Nanobody design against a Spo0A homolog from Pseudobacteroides

Our target is a homolog of stage 0 sporulation protein A from Pseudobacteroides, possibly just one domain of it. The binder is a nanobody of 118 residues, numbered sequentially along the chain rather than by an antibody scheme.

Here is the target: MYSIILISNDNFGNSLKKELRKRKFKMFFSSKPKPGLDKAKTKRPDILIINYVFKGSFMLFDMIKEIRSDSTLKNSLVFILSENKDEFDKVLAIELGADEYMVKPVDINQILFKLKCLLRYKKNILH

And here is the starting design: QVQLQESGGGLVQAGGSLRLSCAGSGRISDIFALAWFRQAPGKEREFVSSIVVVFDLIVYRDSVKGRFTIARDNAANAVYLQMNSLKPEDTAVYYCAAKDLIEGDLYWGQGTQVTVSS

In silico complex, binder last:
Amino acid sequence: MYSIILISNDNFGNSLKKELRKRKFKMFFSSKPKPGLDKAKTKRPDILIINYVFKGSFMLFDMIKEIRSDSTLKNSLVFILSENKDEFDKVLAIELGADEYMVKPVDINQILFKLKCLLRYKKNILH
Amino acid sequence: QVQLQESGGGLVQAGGSLRLSCAGSGRISDIFALAWFRQAPGKEREFVSSIVVVFDLIVYRDSVKGRFTIARDNAANAVYLQMNSLKPEDTAVYYCAAKDLIEGDLYWGQGTQVTVSS
């Protein structure tokens, strides 16, 4: 059973949380990035989903770098859900170590499909 | 306020080279990244290259790797794009962009035309 931490501060995140609980995922949740990352270091989830709106800061990019430098999280899948369509932000997030960056609005089934693809790919490569 | 001004565009034969320059004015001591984008007629603006200042990281679009080189002159507050082995597909208006460190706002120059003829 794969585990997911969802770091989210909006209603889309609440809907996603409900749908993921209906599937075979062990769920952790945080409404804020710093407490969420601290919880992730303790719970060691397979997947981090970051659905958080950062206001005027580069906290997302710093957070990705921190995840990839952390000994317990460096191999976790990092999935970004953002309202930001800026190609620069997408390219930078991936270059810093995110595994996926999806621009909202996005269907929850598209998210589930991408999660399954990434988990299958990671299992085949890292195993 | 940050103001960006591109120069160095023009008409060049396929296989040729151009050097684009982007000069910043105003106080830009708080820069997260400097970048080049381009837009061909009828197409969406696309990423070309960036210097991510805070991470000391250089990124290129796959289609320009090995042909284009981005460089920064901190003293001149300028960024350059050396474009070698140019192809007709590189024809576009090239835009300089700066991403603010504090607010994360993205500032754009007015663009410079690059035309590559066969």

The site is mostly helical. On the target, F58, F61, F88, V91, L92 and L96 offer a hydrophobic surface, accompanied by charged residues including K55, D62, K65, D86, E87, D89 and E95. The starting nanobody meets it with all three CDR loops and with framework residues F37 and F47.

Every structure and effect we discuss is computed, from comparisons of predicted interfaces, and none is measured. Each mutant is built on the best design so far and judged against it.

1. We begin in CDR2 with F55E, which is predicted to diminish binding. The binder's phenylalanine lies against target F61, K65 and L96, whereas the mutant cannot be placed reliably. Glutamate might pair with K65, but probably makes a poor substitute for a ring beside two hydrophobic residues. We keep F55.

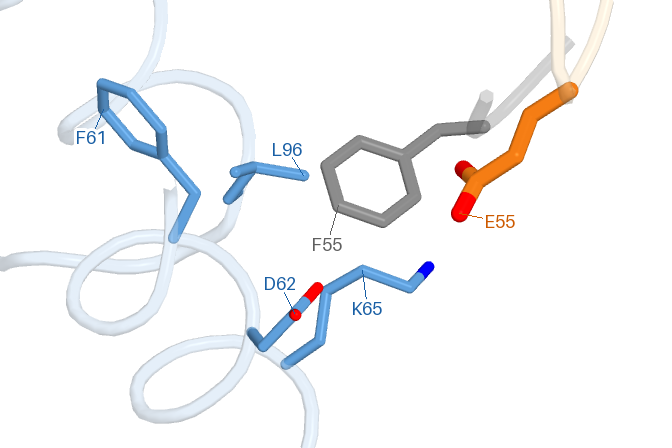
F55E overlaid on the earlier design's pose near target F61, D62, K65 and L96, with the old side chain gray, the new one orange and target residues blue. Only one of the repeated predictions is pictured each time, with dashes for its possible hydrogen bonds; a bond that most other predictions lack is treated as absent in the text.

2. With D100E in CDR3, computed binding is essentially unchanged. Neither acid makes a lasting contact with the target, so the extra methylene seems to have little to act on. Elsewhere, binder V54 picks up target F58 without evident benefit. D100 stays.

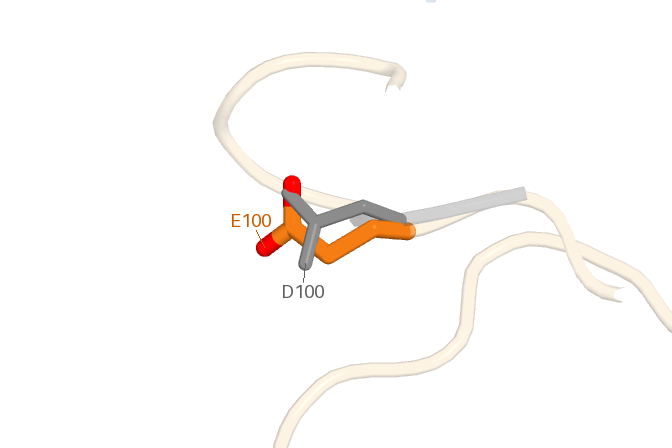
D100E, with no target residue near enough to be drawn.

3. Pair F32Y in CDR1 with V54T in CDR2, and the modelled interface deteriorates. Binder F32 rests on target F58, F61 and L92, while V54 has no consistent partner. The mutant's position is uncertain. Burying tyrosine's hydroxyl among hydrophobic groups could be costly, but we cannot separate the substitutions, and we take neither.

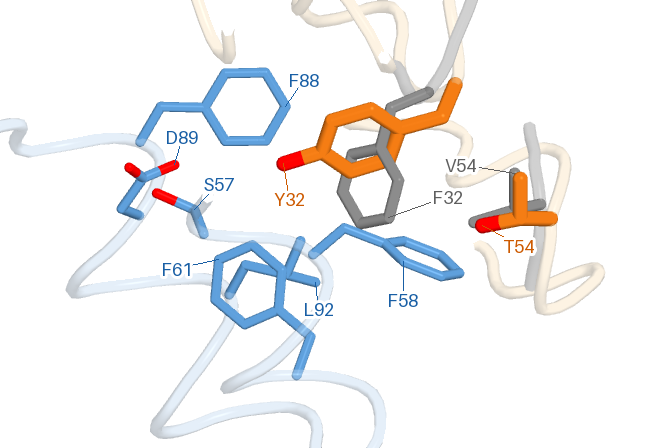
F32Y and V54T, with target residues including F58, F61, F88 and L92.

4. I102W in CDR3 is expected to leave affinity about where it is. The isoleucine has no stable contact here, and tryptophan reaches target F58. An added contact does not necessarily bring a predicted gain, and we retain I102.

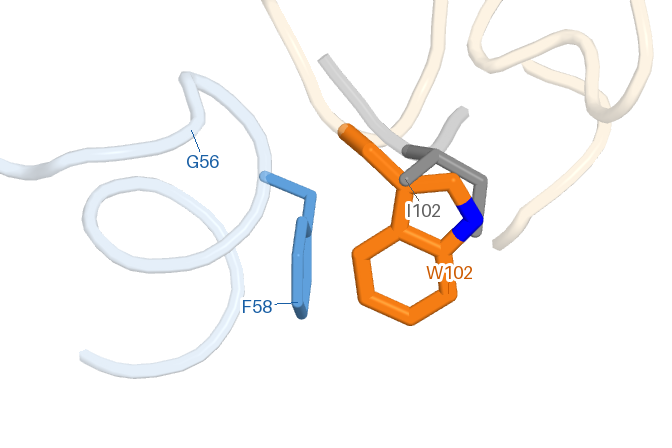
I102W beside target G56 and F58.

5. F32L is predicted to boost binding. Leucine keeps target F58 and F61 but gives up L92, and binder V54 and F55 now both reach F58. Perhaps a smaller side chain that is still hydrophobic lets CDR2 settle closer. This becomes the best design so far.

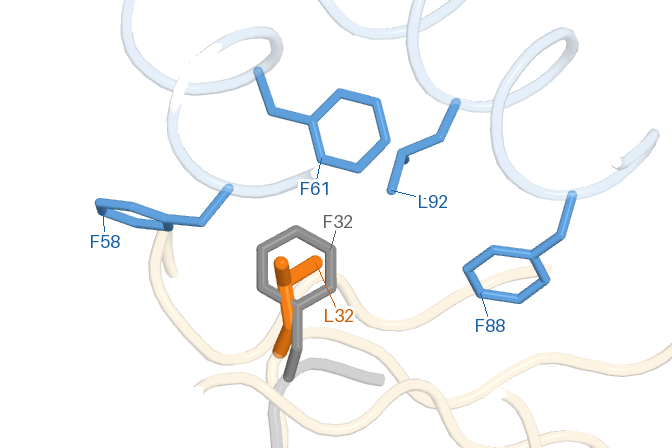
F32L among target F58, F61, F88 and L92.

6. The mutant combining S50Y in CDR2 and A97K in CDR3 is expected to be a much weaker binder. Binder S50 only grazes target F88, and A97 sits against it. After the substitutions, no dependable binding arrangement emerges. Either long side chain could crowd that ring, and lysine may also bury a charge. Both are dropped.

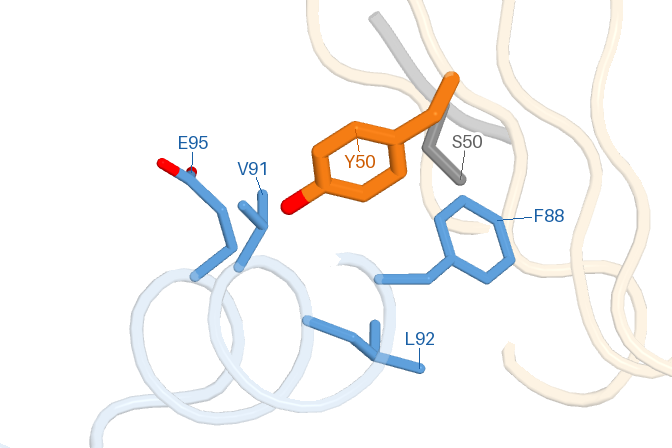
S50Y with target F88, V91, L92 and E95.

7. For K99M in CDR3, computed binding goes down sharply. The binder's lysine forms salt bridges with target D86 and D89 and leans on F88. Methionine has similar reach but no charge, and the model cannot position this mutant with confidence. In this particular design, the charge pairing seems to help hold the loop, so K99 remains.

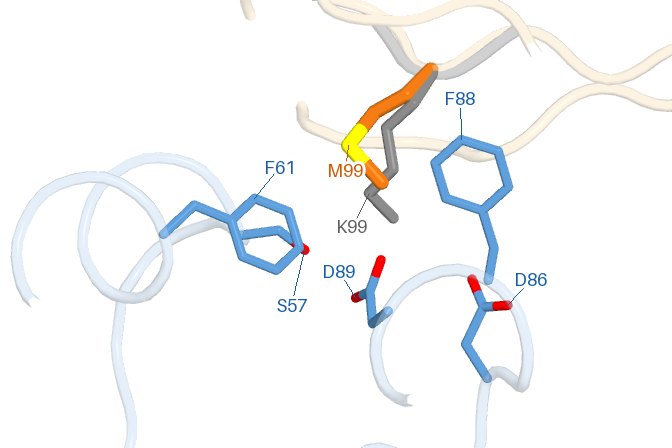
K99M superimposed on the earlier design's pose, near target S57, F61, D86, F88 and D89.

8. K99T is predicted to diminish binding greatly, again with no trustworthy placement. Threonine cannot form salt bridges with target D86 and D89, and it is probably too short to replace lysine's packing along F88. We set it aside.

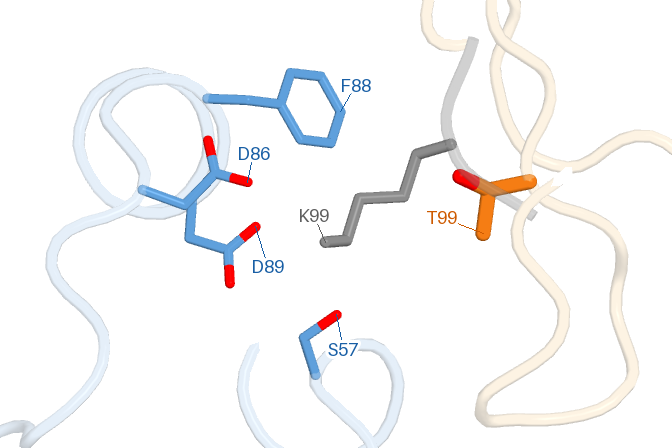
K99T with target S57, D86, F88 and D89.

9. With F55S, the modelled interface deteriorates badly. By now the binder's ring spans target F58, F61, D62, K65 and L96, and the serine mutant finds no convincing fit. As with glutamate, the likely cost is losing a broad hydrophobic surface. F55 stays.

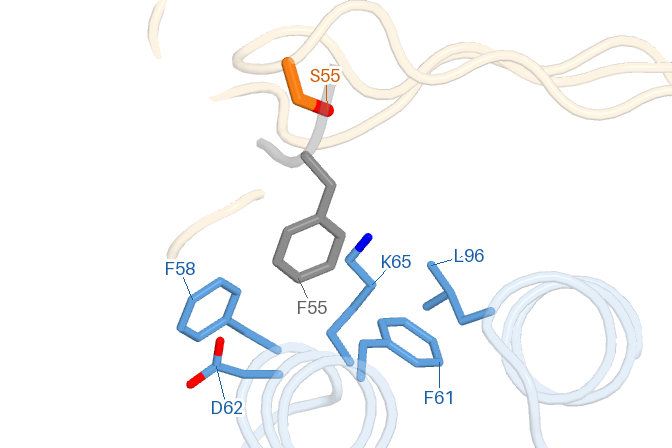
F55S laid over the earlier design's pose, facing target F58, F61, D62, K65 and L96.

10. Together, L32M and K99M are expected to reduce affinity severely. They replace the leucine on target F58 and F61 and the lysine bridging D86 and D89, and the resulting complex is uncertain. K99M alone does similar damage in this background, so we learn little about methionine at 32. Neither is kept.

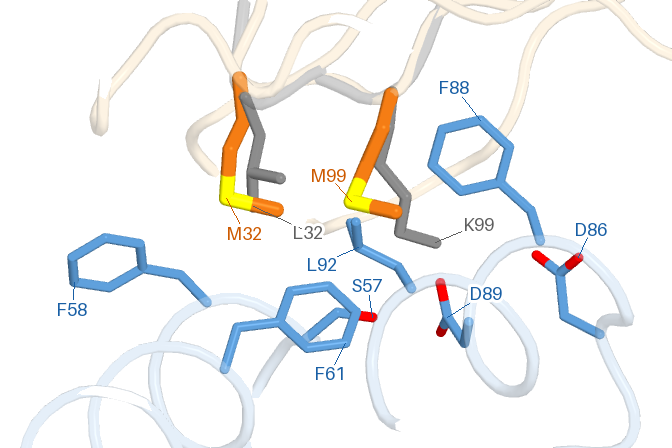
L32M and K99M overlaid on the earlier design's pose, with target residues including F58, F61, D86, F88 and D89.

11. Computed binding goes down steeply for L32D with F55G. Both original side chains touch target F58 and F61, and the mutant has no well-defined docking. Aspartate brings a charge toward those rings and glycine removes a side chain altogether, so either could be responsible. We discard the pair.

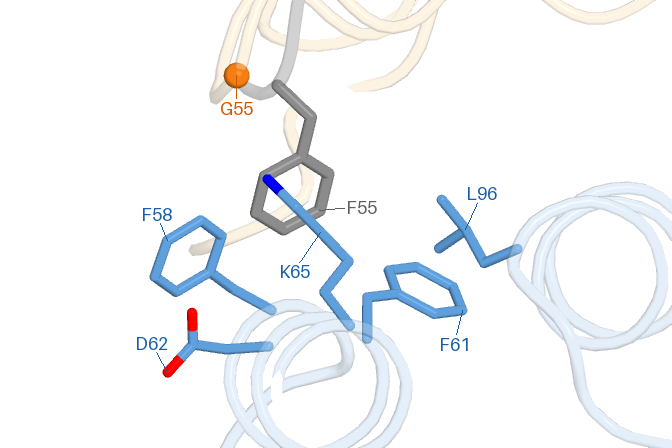
F55G with target F58, F61, D62, K65 and L96.

12. Combining I31T in CDR1 and V53I in CDR2 is predicted to boost binding greatly. Neither original residue has a steady contact. Afterwards T31 just brushes target F58 and I53 still has none, so their own contacts do not explain the gain. Elsewhere, binder L57 gains target E95 and L96, and binder L101 forms a backbone-to-backbone hydrogen bond with target S57. Meanwhile binder L32 leaves F58 and F61, and F55 leaves K65. The loops may have reseated, though we cannot say which substitution drives that. We carry both forward.

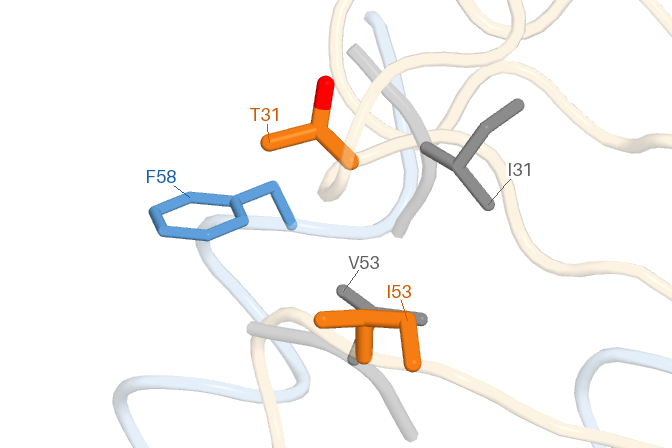
I31T and V53I, with target F58.

13. Now take S29P in CDR1 with K99M: the modelled interface improves. Position 29 has no steady contact before or after. Methionine loses the salt bridges to target D86 and D89, keeps the packing on F88 and D89, and adds F61, while binder F55 loses L96. Why is methionine acceptable now? The reseated loops may favor hydrophobic packing at 99, or proline may stiffen CDR1 helpfully, but this mutant cannot tell us which. Both substitutions join the best design so far.

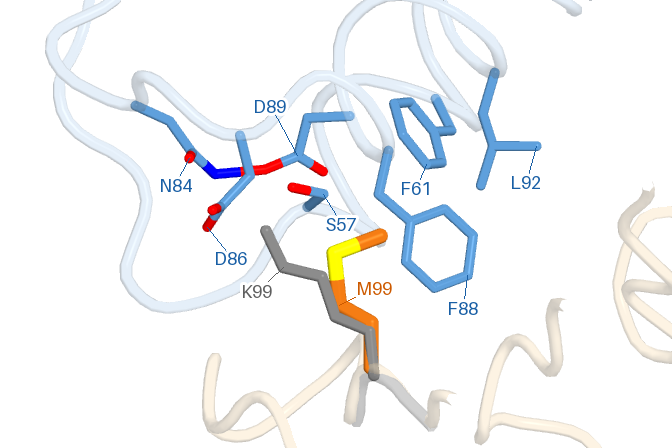
K99M with target residues including F61, D86, F88, D89 and L92.

14. A35R in CDR1 plus V52T in CDR2 gives what is expected to be a far weaker binder. Binder A35 sits against target F88 and V52 against L92, and the mutant cannot be docked credibly. Arginine probably overfills the alanine's space despite the acids nearby, while threonine puts a hydroxyl into a hydrophobic contact. Their shares are unknown, and we keep neither.

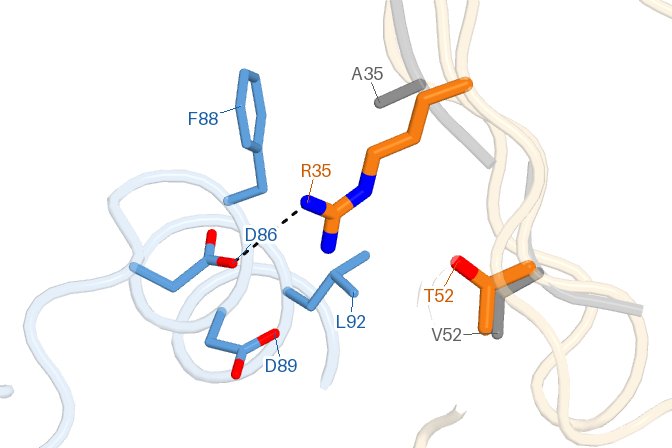
A35R and V52T near target D86, F88, D89 and L92.

15. V54T with the reversal M99K is expected to reduce affinity. Threonine loses the valine's contact with target F58. Lysine restores the salt bridges with D86 and D89 and still touches F88, but gives up F61. The recovered charge pairs apparently do not compensate, although we cannot assign the loss to one position. V54 and M99 stay.

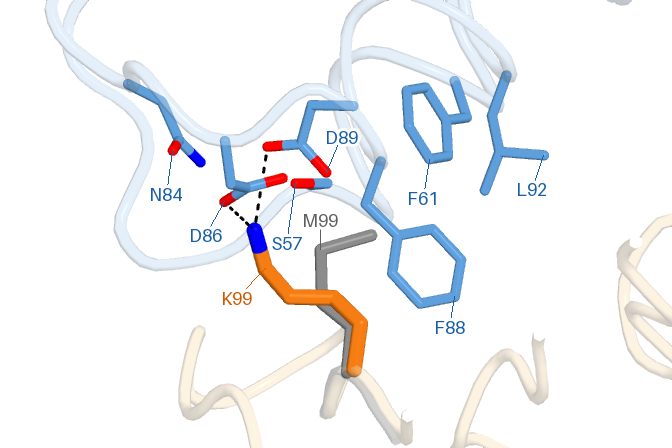
M99K with target residues including F61, D86, F88 and D89.

16. With L57S in CDR2 and G104S in CDR3, computed binding goes down a long way. Binder L57 lies on target E95 and L96, and G104 lightly touches K55 and G56. The mutant's placement is unreliable. Serine may be too small to replace the leucine's packing, or may restrict a turn that needs glycine. Neither is adopted.

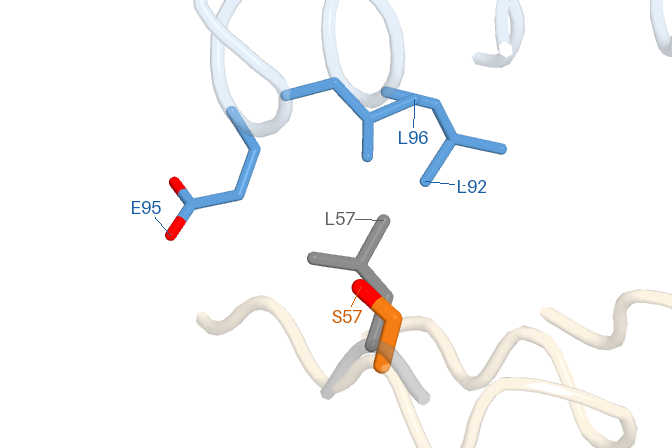
L57S placed on the earlier design's pose, beside target L92, E95 and L96.

The best design overall is mutant 13, carrying S29P, I31T, F32L, V53I and K99M. Its interface is modelled with confidence, and it is predicted to bind far more strongly than the starting design.

Its sequence is: QVQLQESGGGLVQAGGSLRLSCAGSGRIPDTLALAWFRQAPGKEREFVSSIVIVFDLIVYRDSVKGRFTIARDNAANAVYLQMNSLKPEDTAVYYCAAMDLIEGDLYWGQGTQVTVSS

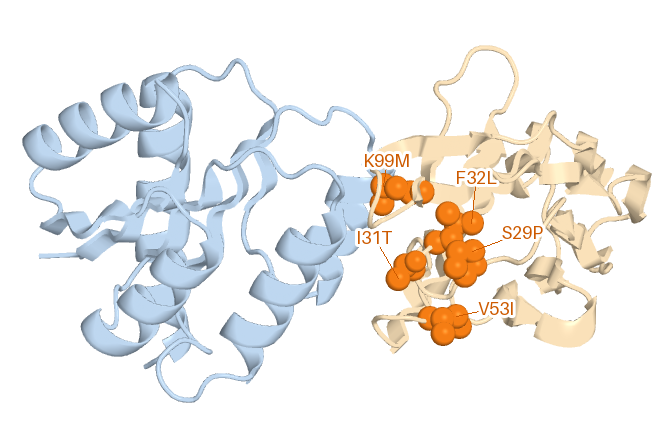
The whole final complex, with the target pale blue, the binder pale orange and side chains that differ from the start shown as orange spheres.

So what does this target want? The predictions favor hydrophobic coverage of its F58, F61 and F88. Binder V54, F55, L101 and I102 cover F58, with F55, M99 and L101 on F61. Around F88, small alanines at 33 and 35 leave room for the ring, while F37, M99 and L106 pack against it. Binder V52, L57 and V59 extend the interface over target L92, E95 and L96. Polar contacts complete it: backbone hydrogen bonds from binder L101 to target S57 and F58 and from binder F47 to target E87, and a salt bridge between binder E103 and target K55.

The predictions also favor keeping the ring at 55, leucine over phenylalanine at 32, and T31 and I53 together. Position 99 appears to need a long side chain whose chemistry depends on context: lysine in the earlier design, methionine alongside P29, T31 and I53. They argue against small or charged replacements at 55. With less certainty, since these substitutions come in pairs, they also discourage bulky additions around target F88 and polar replacements at binder positions 52, 54 and 57.